Recognition of an Enterobacterales tetratricopeptide repeat protein by a nanobody

Target, a tetratricopeptide repeat protein from Enterobacterales (possibly a single domain): SWIDQGVNLDEGMKMIRRAVDQRPDDGYIVDSLGWAYYRIGNFEEATKHLERAIDLKPEDPTINDHLGDAYWRVGRKLEARFQ

Starting nanobody, numbered sequentially along the chain: QVQLQESGGGLVQAGGSLRLSCAASGNIGRILITGWYRQAPGKERELVASITRSGNTDYADSVKGRFTISRDNAKNTVYLQMNSLKPEDTAVYYCAALERSGGIVSPGDESSYNYWGQGTQVTVSS

The predicted pose of the binder on its target:
């Protein structure tokens, strides 16, 4: 993904948000938004959008991989705050 | 519904090894994270290791370097390889699986896991 290259992250986020606005029920586009939030470290927003993406495509293996990773990251942040 | 079946527990001498298996069946396509928990007599259940669908792992400090979690997607099975076993590793070991939730999810928080096996006893003699 171009977002995974770390170049022009702000521009990439704007493009993904525009795509979601145009096709808000496309599970793959919603997945792309959630994953973009993951790549910039906003794991709360990542899980929000990835949960919506999996509601649209419940057994998609890529979306499930992304959501599992996002949940894992959120759990690690919570553990670090309390240690 | 998801069913989890642990196997591989038993009695082993200190320094020995065991491999636990957690076979998953049913509607398993929504499982995101699988974990191994253990509970020694009189103690709270604790996370031992967890693994995501993409292969990210986490371990309790007490088992790092000795235990390895892995998965075989073709068999829908998650393994816990336990090496250099110590008497303090004696416990009932539980497999647990987490699927999507609408709330705050923490892989280290047992309340986040939706499905649990019945447990397998591991006893390490000195």
């Amino acid at each position: 993904s171009w977002i995974d290259q770390g170049v022009n992250l702000d521009e990439g986020m704007k493009m993904i948000r525009r795509a979601v606005d145009q096709r808000p029920d496309d599970g793959y586009i919603v997945d792309s938004l959630g994953w973009a939030y993951y790549r910039i470290g906003n794991f709360e927003e990542a899980t929000k959008h990835l949960e919506r993406a999996i509601d649209l495509k419940p057994e998609d293996p890529t979306i499930n991989d992304h959501l599992g990773d996002a949940y894992w990251r959120v759990g690690r942040k919570l553990e670090a705050r309390f240690q | 519904q998801v069913q989890l079946q642990e196997s591989g527990g038993g009695l082993v001498q200190a320094g020995g090894s065991l491999r636990l298996s957690c076979a998953a069946s049913g509607n398993i396509g929504r499982i995101l994270i699988t974990g191994w928990y253990r509970q020694a007599p009189g103690k709270e259940r604790e996370l031992v290791a967890s693994i995501t669908r993409s292969g990210n792992t986490d371990y309790a400090d007490s088992v790092k370097g000795r235990f390895t979690i892995s998965r075989d997607n073709a068999k829908n099975t998650v393994y816990l390889q336990m090496n250099s076993l110590k008497p303090e590793d004696t416990a009932v070991y539980y497999c647990a699986a987490l699927e999507r939730s609408g709330g705050i999810v923490s892989p280290g928080d047992e309340s986040s896991y939706n499905y649990w096996g019945q447990g397998t006893q591991v006893t390490v003699s000195s």

All structures and binding outcomes here are computed predictions, not measurements.

1. D58L+S106R changes the starting design, the first baseline. Binder D58, in CDR2, lies near the like-charged target E79, while S106, in CDR3, grazes target G75 and E79. The variant comes out behind in the prediction and is dropped. It has no reliable pose, so it is unclear why changes that seem to suit an acidic neighbor fail.

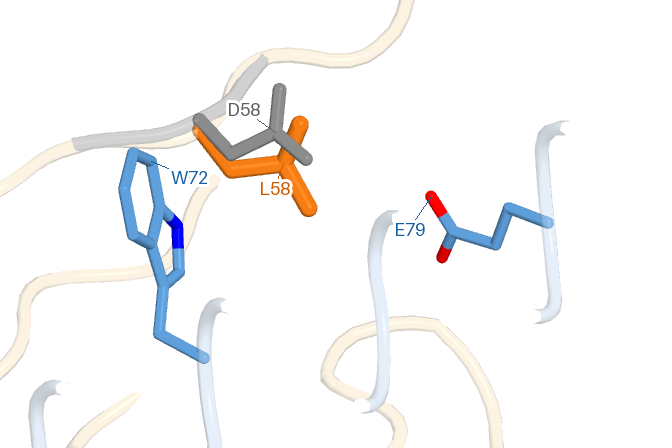
D58L overlaid on the baseline pose near target W72 and E79, with the old side chain gray, the new one orange and target residues blue. These views use one predicted model apiece and draw its polar contacts as dashes; only those that persist from model to model count as bonds in the text.

2. R100P+G102R+P107W alters CDR3. R100 packs against target E51, I54 and L67, hydrogen-bonds to the E51 backbone and pairs with D55; G102 skims E51, and P107 skims Y71, W72 and G75. Predicted affinity increases, making this the baseline. P100 keeps the nonpolar contacts with I54 and L67, R102 takes over the D55 salt bridge, and W107 rests on W72 and G75, bonding to the W72 backbone. The loop plausibly gains by covering more surface while preserving its charge pair.

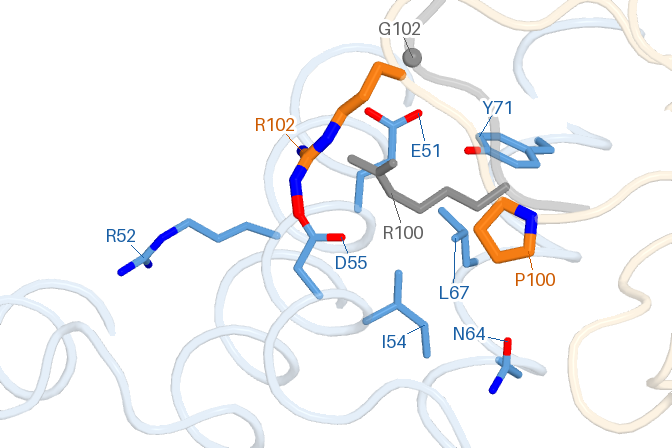
R100P and G102R with target E51, I54, D55 and L67.

3. R53Y replaces a CDR2 arginine that lies against target N64 and D65 and forms a salt bridge with the latter. The change is predicted to weaken binding greatly and is discarded. No dependable pose emerges, but a neutral ring cannot reproduce the charge pair, which probably anchors this loop.

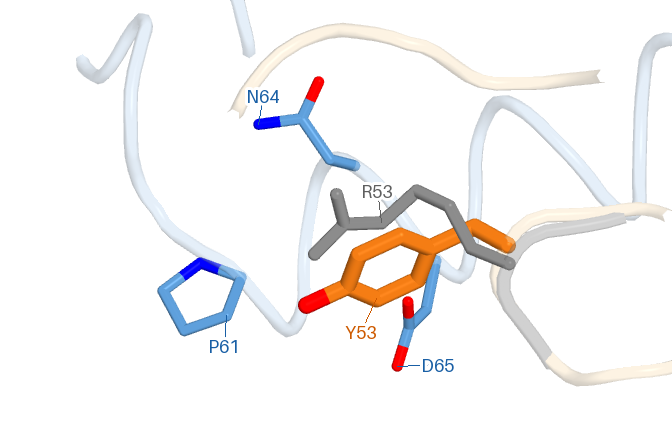
R53Y overlaid on the baseline pose beside target P61, N64 and D65.

4. I104V shortens a CDR3 side chain that only brushes target L78. Predicted affinity is essentially unchanged, and the baseline keeps isoleucine. Valine makes glancing contact with target V74 and L78, suggesting that neither side chain engages this nonpolar patch enough for one methyl group to matter.

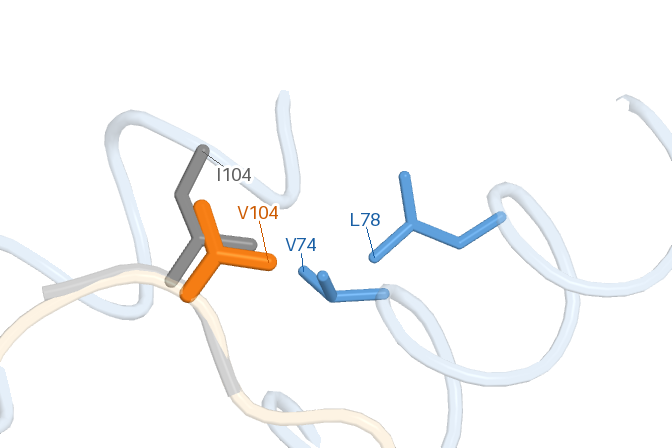
I104V near target V74 and L78.

5. S54A removes the CDR2 hydroxyl that hydrogen-bonds to target D69. The variant falls far behind in the prediction and is set aside. Its pose is uncertain, but the cost of losing a single oxygen suggests that the D69 carboxylate needs a polar partner.

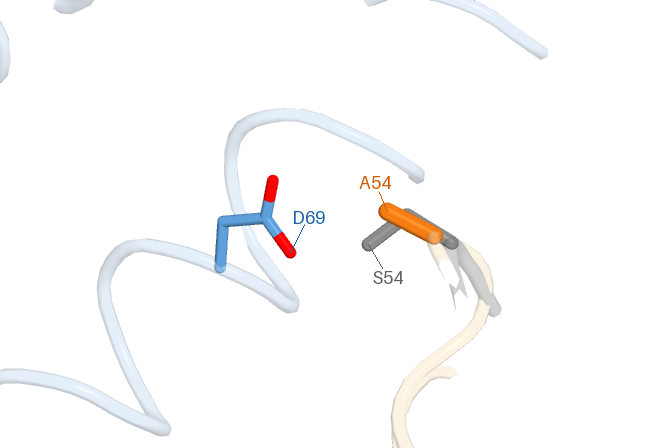
S54A beside target D69.

6. S106N changes the CDR3 serine that lightly touches target G75 and E79. It is predicted to strengthen binding and joins the baseline. Asparagine makes only faint contact with target G75 and L78, so the contacts do not explain the gain.

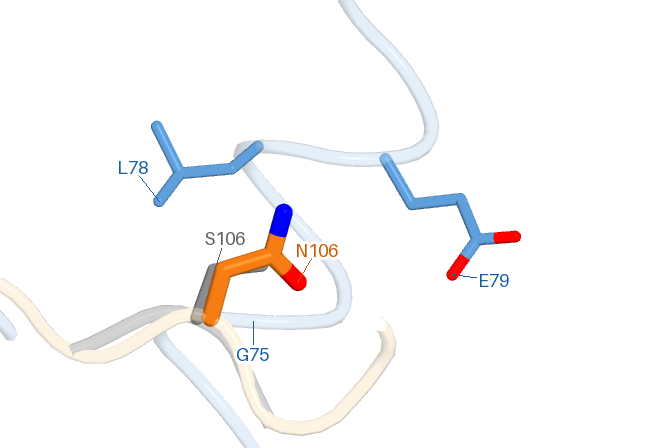
S106N near target G75, L78 and E79.

7. S54R+G108Y replaces the serine bonded to target D69 and a CDR3 glycine with no stable target contact. The pair comes out ahead in the prediction and is carried forward. R54 forms a salt bridge with D69 and packs against target D65, while Y108 covers target G75 and E79. Binder N106 settles onto L78 and W107 bonds to the Y71 backbone, although N56 loses its bond to D69 and R53 its packing on D65. The charge pair, the added aromatic surface or both could supply the gain.

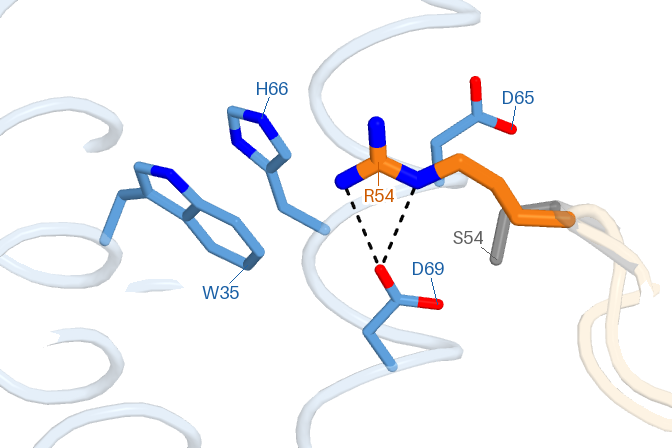
S54R with target W35, D65, H66 and D69.

8. T52R+Y108R changes the CDR2 threonine resting on target W72 and the tyrosine covering target G75 and E79. Predicted affinity decreases sharply, and the baseline stands. No trustworthy pose results. Arginine may be too long for position 52, and either new charge could be repelled by target R76.

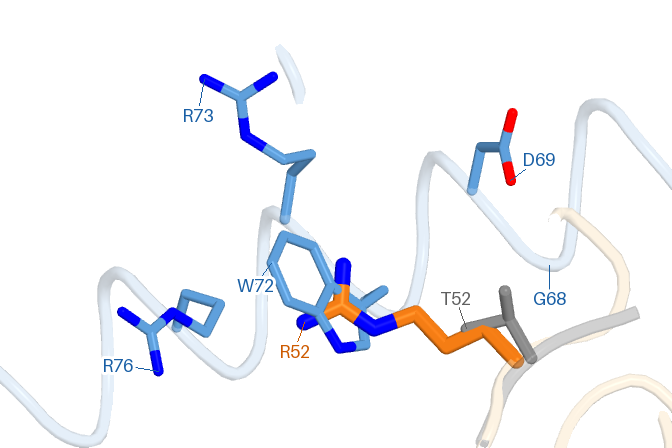
T52R overlaid on the baseline pose among target D69, W72, R73 and R76.

9. N27H+I33Y alters CDR1, where N27 has no lasting target contact and I33 grazes target G68, Y71 and W72. The variant is predicted to weaken binding severely and is not kept. H27 merely skims target E59, whereas Y33 packs against all three of its neighbors and bonds to the G68 and W72 backbones. However, binder L98 loses its packing on Y71, N106 its packing on L78, and W107 its bond to Y71, while D58 approaches the like-charged E79. The larger ring may win local contacts by displacing CDR3.

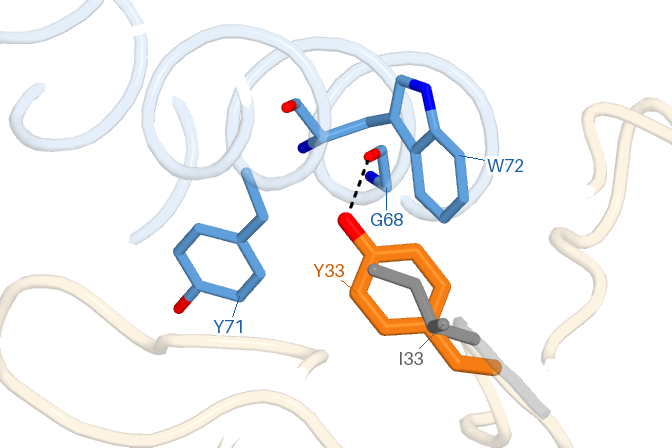
I33Y with target G68, Y71 and W72.

10. G29H+R54Y replaces a CDR1 glycine that brushes target E59 and N64, and the arginine that lies on target D65 and pairs with D69. It comes out far behind in the prediction and is dropped. The model cannot place it reliably. Tyrosine gives up the salt bridge and may be too bulky to bond as serine does, though histidine could also crowd position 29.

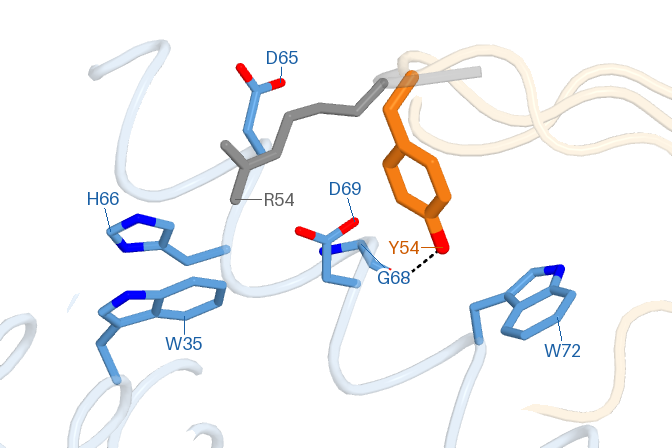
R54Y among target D65, H66, D69 and W72.

11. L32F+R53T+N56Y spans CDR1 and CDR2. L32 sits against target N64, L67, G68 and Y71; R53 touches N64, bonds to the P61 backbone and pairs with D65; N56 rests on W72. Predicted affinity decreases steeply, so none is retained. The pose is unresolved. Loss of the D65 salt bridge is a likely cause, as with R53Y, and phenylalanine may also overfill the leucine's site.

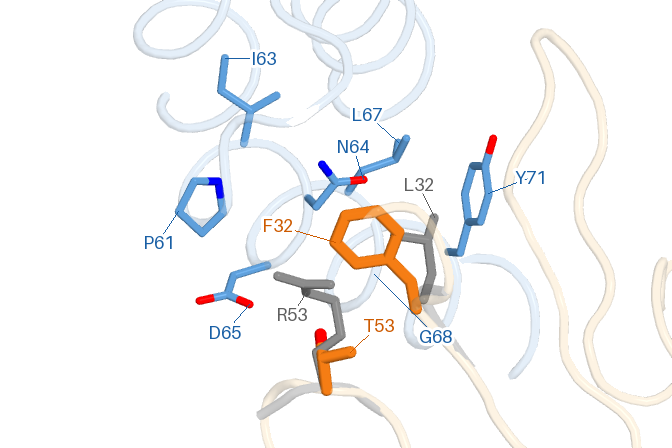
L32F and R53T overlaid on the baseline pose with target N64, D65, L67 and Y71.

12. R102Q+G103S changes the CDR3 arginine paired with target D55 and the adjacent glycine, which grazes target E51. The prediction puts the variant behind, leaving the baseline intact. Q102 still hydrogen-bonds to D55, and S103 remains at the fringe of E51. A neutral amide is probably a poorer partner for the carboxylate, although losing glycine's flexibility may contribute.

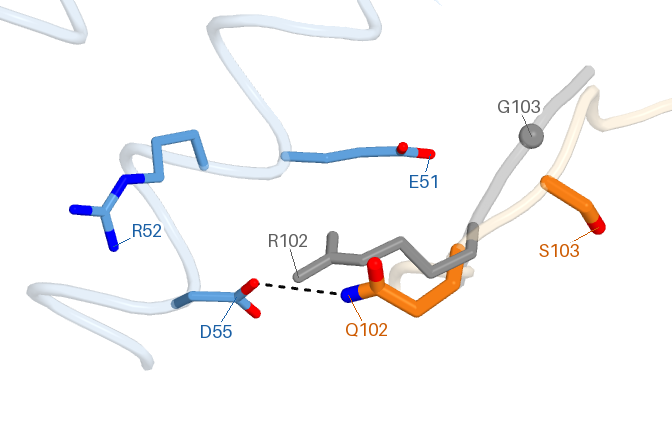
R102Q and G103S beside target E51, R52 and D55.

13. I104L+D109R alters two CDR3 residues: I104 now skims target V74 and L78, and D109 makes no persistent contact. The pair is predicted to strengthen binding and enters the baseline. L104 packs against target E44, V74 and L78, while R109 stays out of steady contact. Leucine branches farther from the backbone and may reach a patch that isoleucine and valine only approach. The charge reversal could also help against this acidic target.

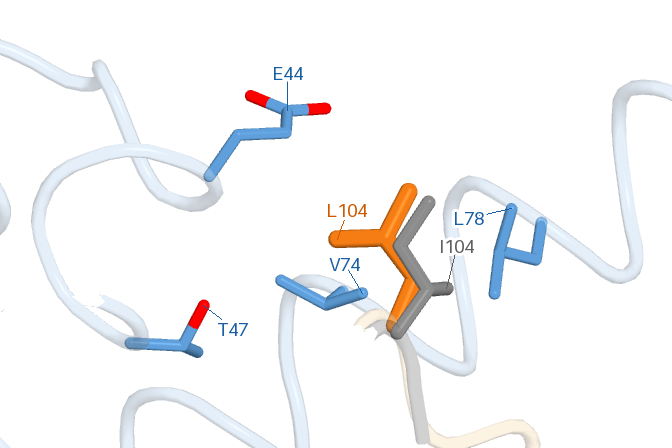
I104L with target E44, T47, V74 and L78.

14. R30D+E99D+S101R touches CDR1 and CDR3. R30 brushes target P58, E59 and N64, E99 brushes target Y71, and S101 hydrogen-bonds to Y71 through its own backbone. The variant lands far behind in the prediction and is discarded. With no credible pose, the causes are conjectural: D30 may repel E59, and R101 may crowd the loop around Y71.

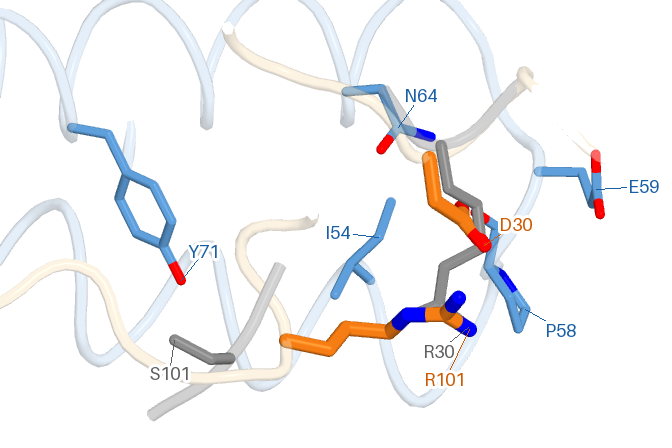
R30D and S101R overlaid on the baseline pose near target P58, E59, N64 and Y71.

15. R54S+W107A+E110A trims three binder side chains. R54 engages target D65 and D69; W107 covers target W72, G75 and R76 and bonds to the Y71 and W72 backbones; E110 has no regular contact. Predicted affinity decreases, and the baseline holds. S54 restores a hydrogen bond to D69 and binder N106 gains one to E79, but A107 only grazes G75. These bonds apparently cannot repay the lost salt bridge and indole contacts.

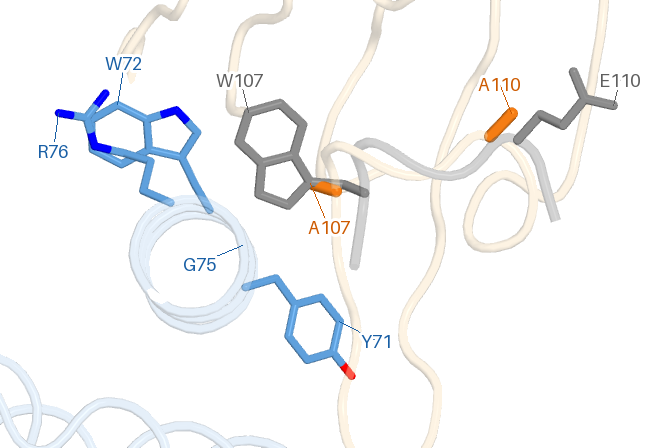
W107A and E110A with target Y71, W72, G75 and R76.

16. T52S+N56F changes two CDR2 residues that both rest on target W72. The variant comes out ahead in the prediction and becomes the baseline. S52 and F56 keep that contact and binder I33 joins them, although R53 loses its bond to the target P61 backbone. A phenyl ring likely suits the tryptophan better than an amide does, and the smaller serine may make room.

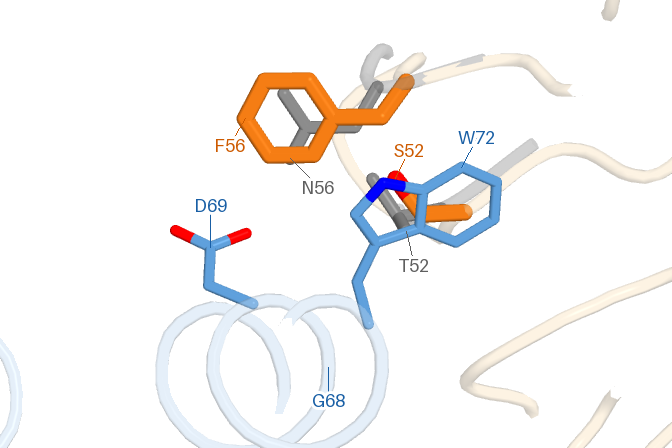
T52S and N56F with target G68, D69 and W72.

The best design overall comes from variant 16 and carries T52S+S54R+N56F+R100P+G102R+I104L+S106N+W107 in place of P107, together with G108Y+D109R. It has a confidently modelled interface and comes out far ahead of the start in the prediction.

Final nanobody: QVQLQESGGGLVQAGGSLRLSCAASGNIGRILITGWYRQAPGKERELVASISRRGFTDYADSVKGRFTISRDNAKNTVYLQMNSLKPEDTAVYYCAALEPSRGLVNWYRESSYNYWGQGTQVTVSS

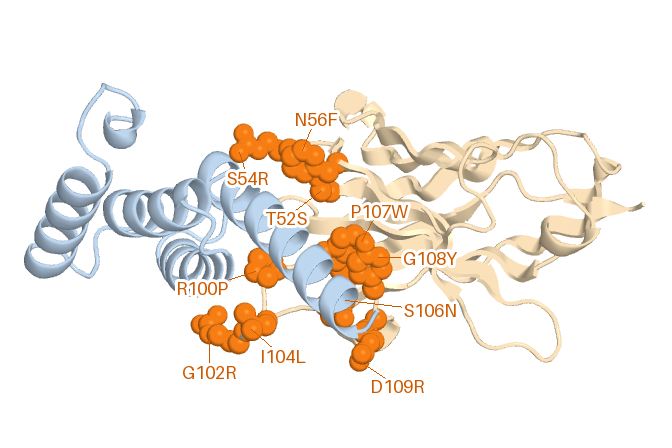
The final complex, with the target pale blue, the binder pale orange and side chains that differ from the start as orange spheres.

The predictions favor binder arginines at 53, 54 and 102, paired with target D65, D69 and D55. Around target Y71 and W72, they favor nonpolar cover from binder L32, I33, F56, L98, V105 and W107, with a small residue at 52. Binder P100 suits target I54 and L67, L104 suits the patch at V74, and N106 lies against L78. Binder Y108 covers target G75, R76 and E79, and D58 pairs with R76 in the final model.

The predictions disfavor removing the charge at binder position 53 or the polar group at 54. Variants with larger side chains at 29, 32, 33, 52 or 101, an acid at 30, or arginine at 106 or 108 also fare poorly, though each of these is tested only alongside other changes. Positive charge appears most useful where it meets a specific carboxylate, and added bulk where it leaves neighboring contacts intact.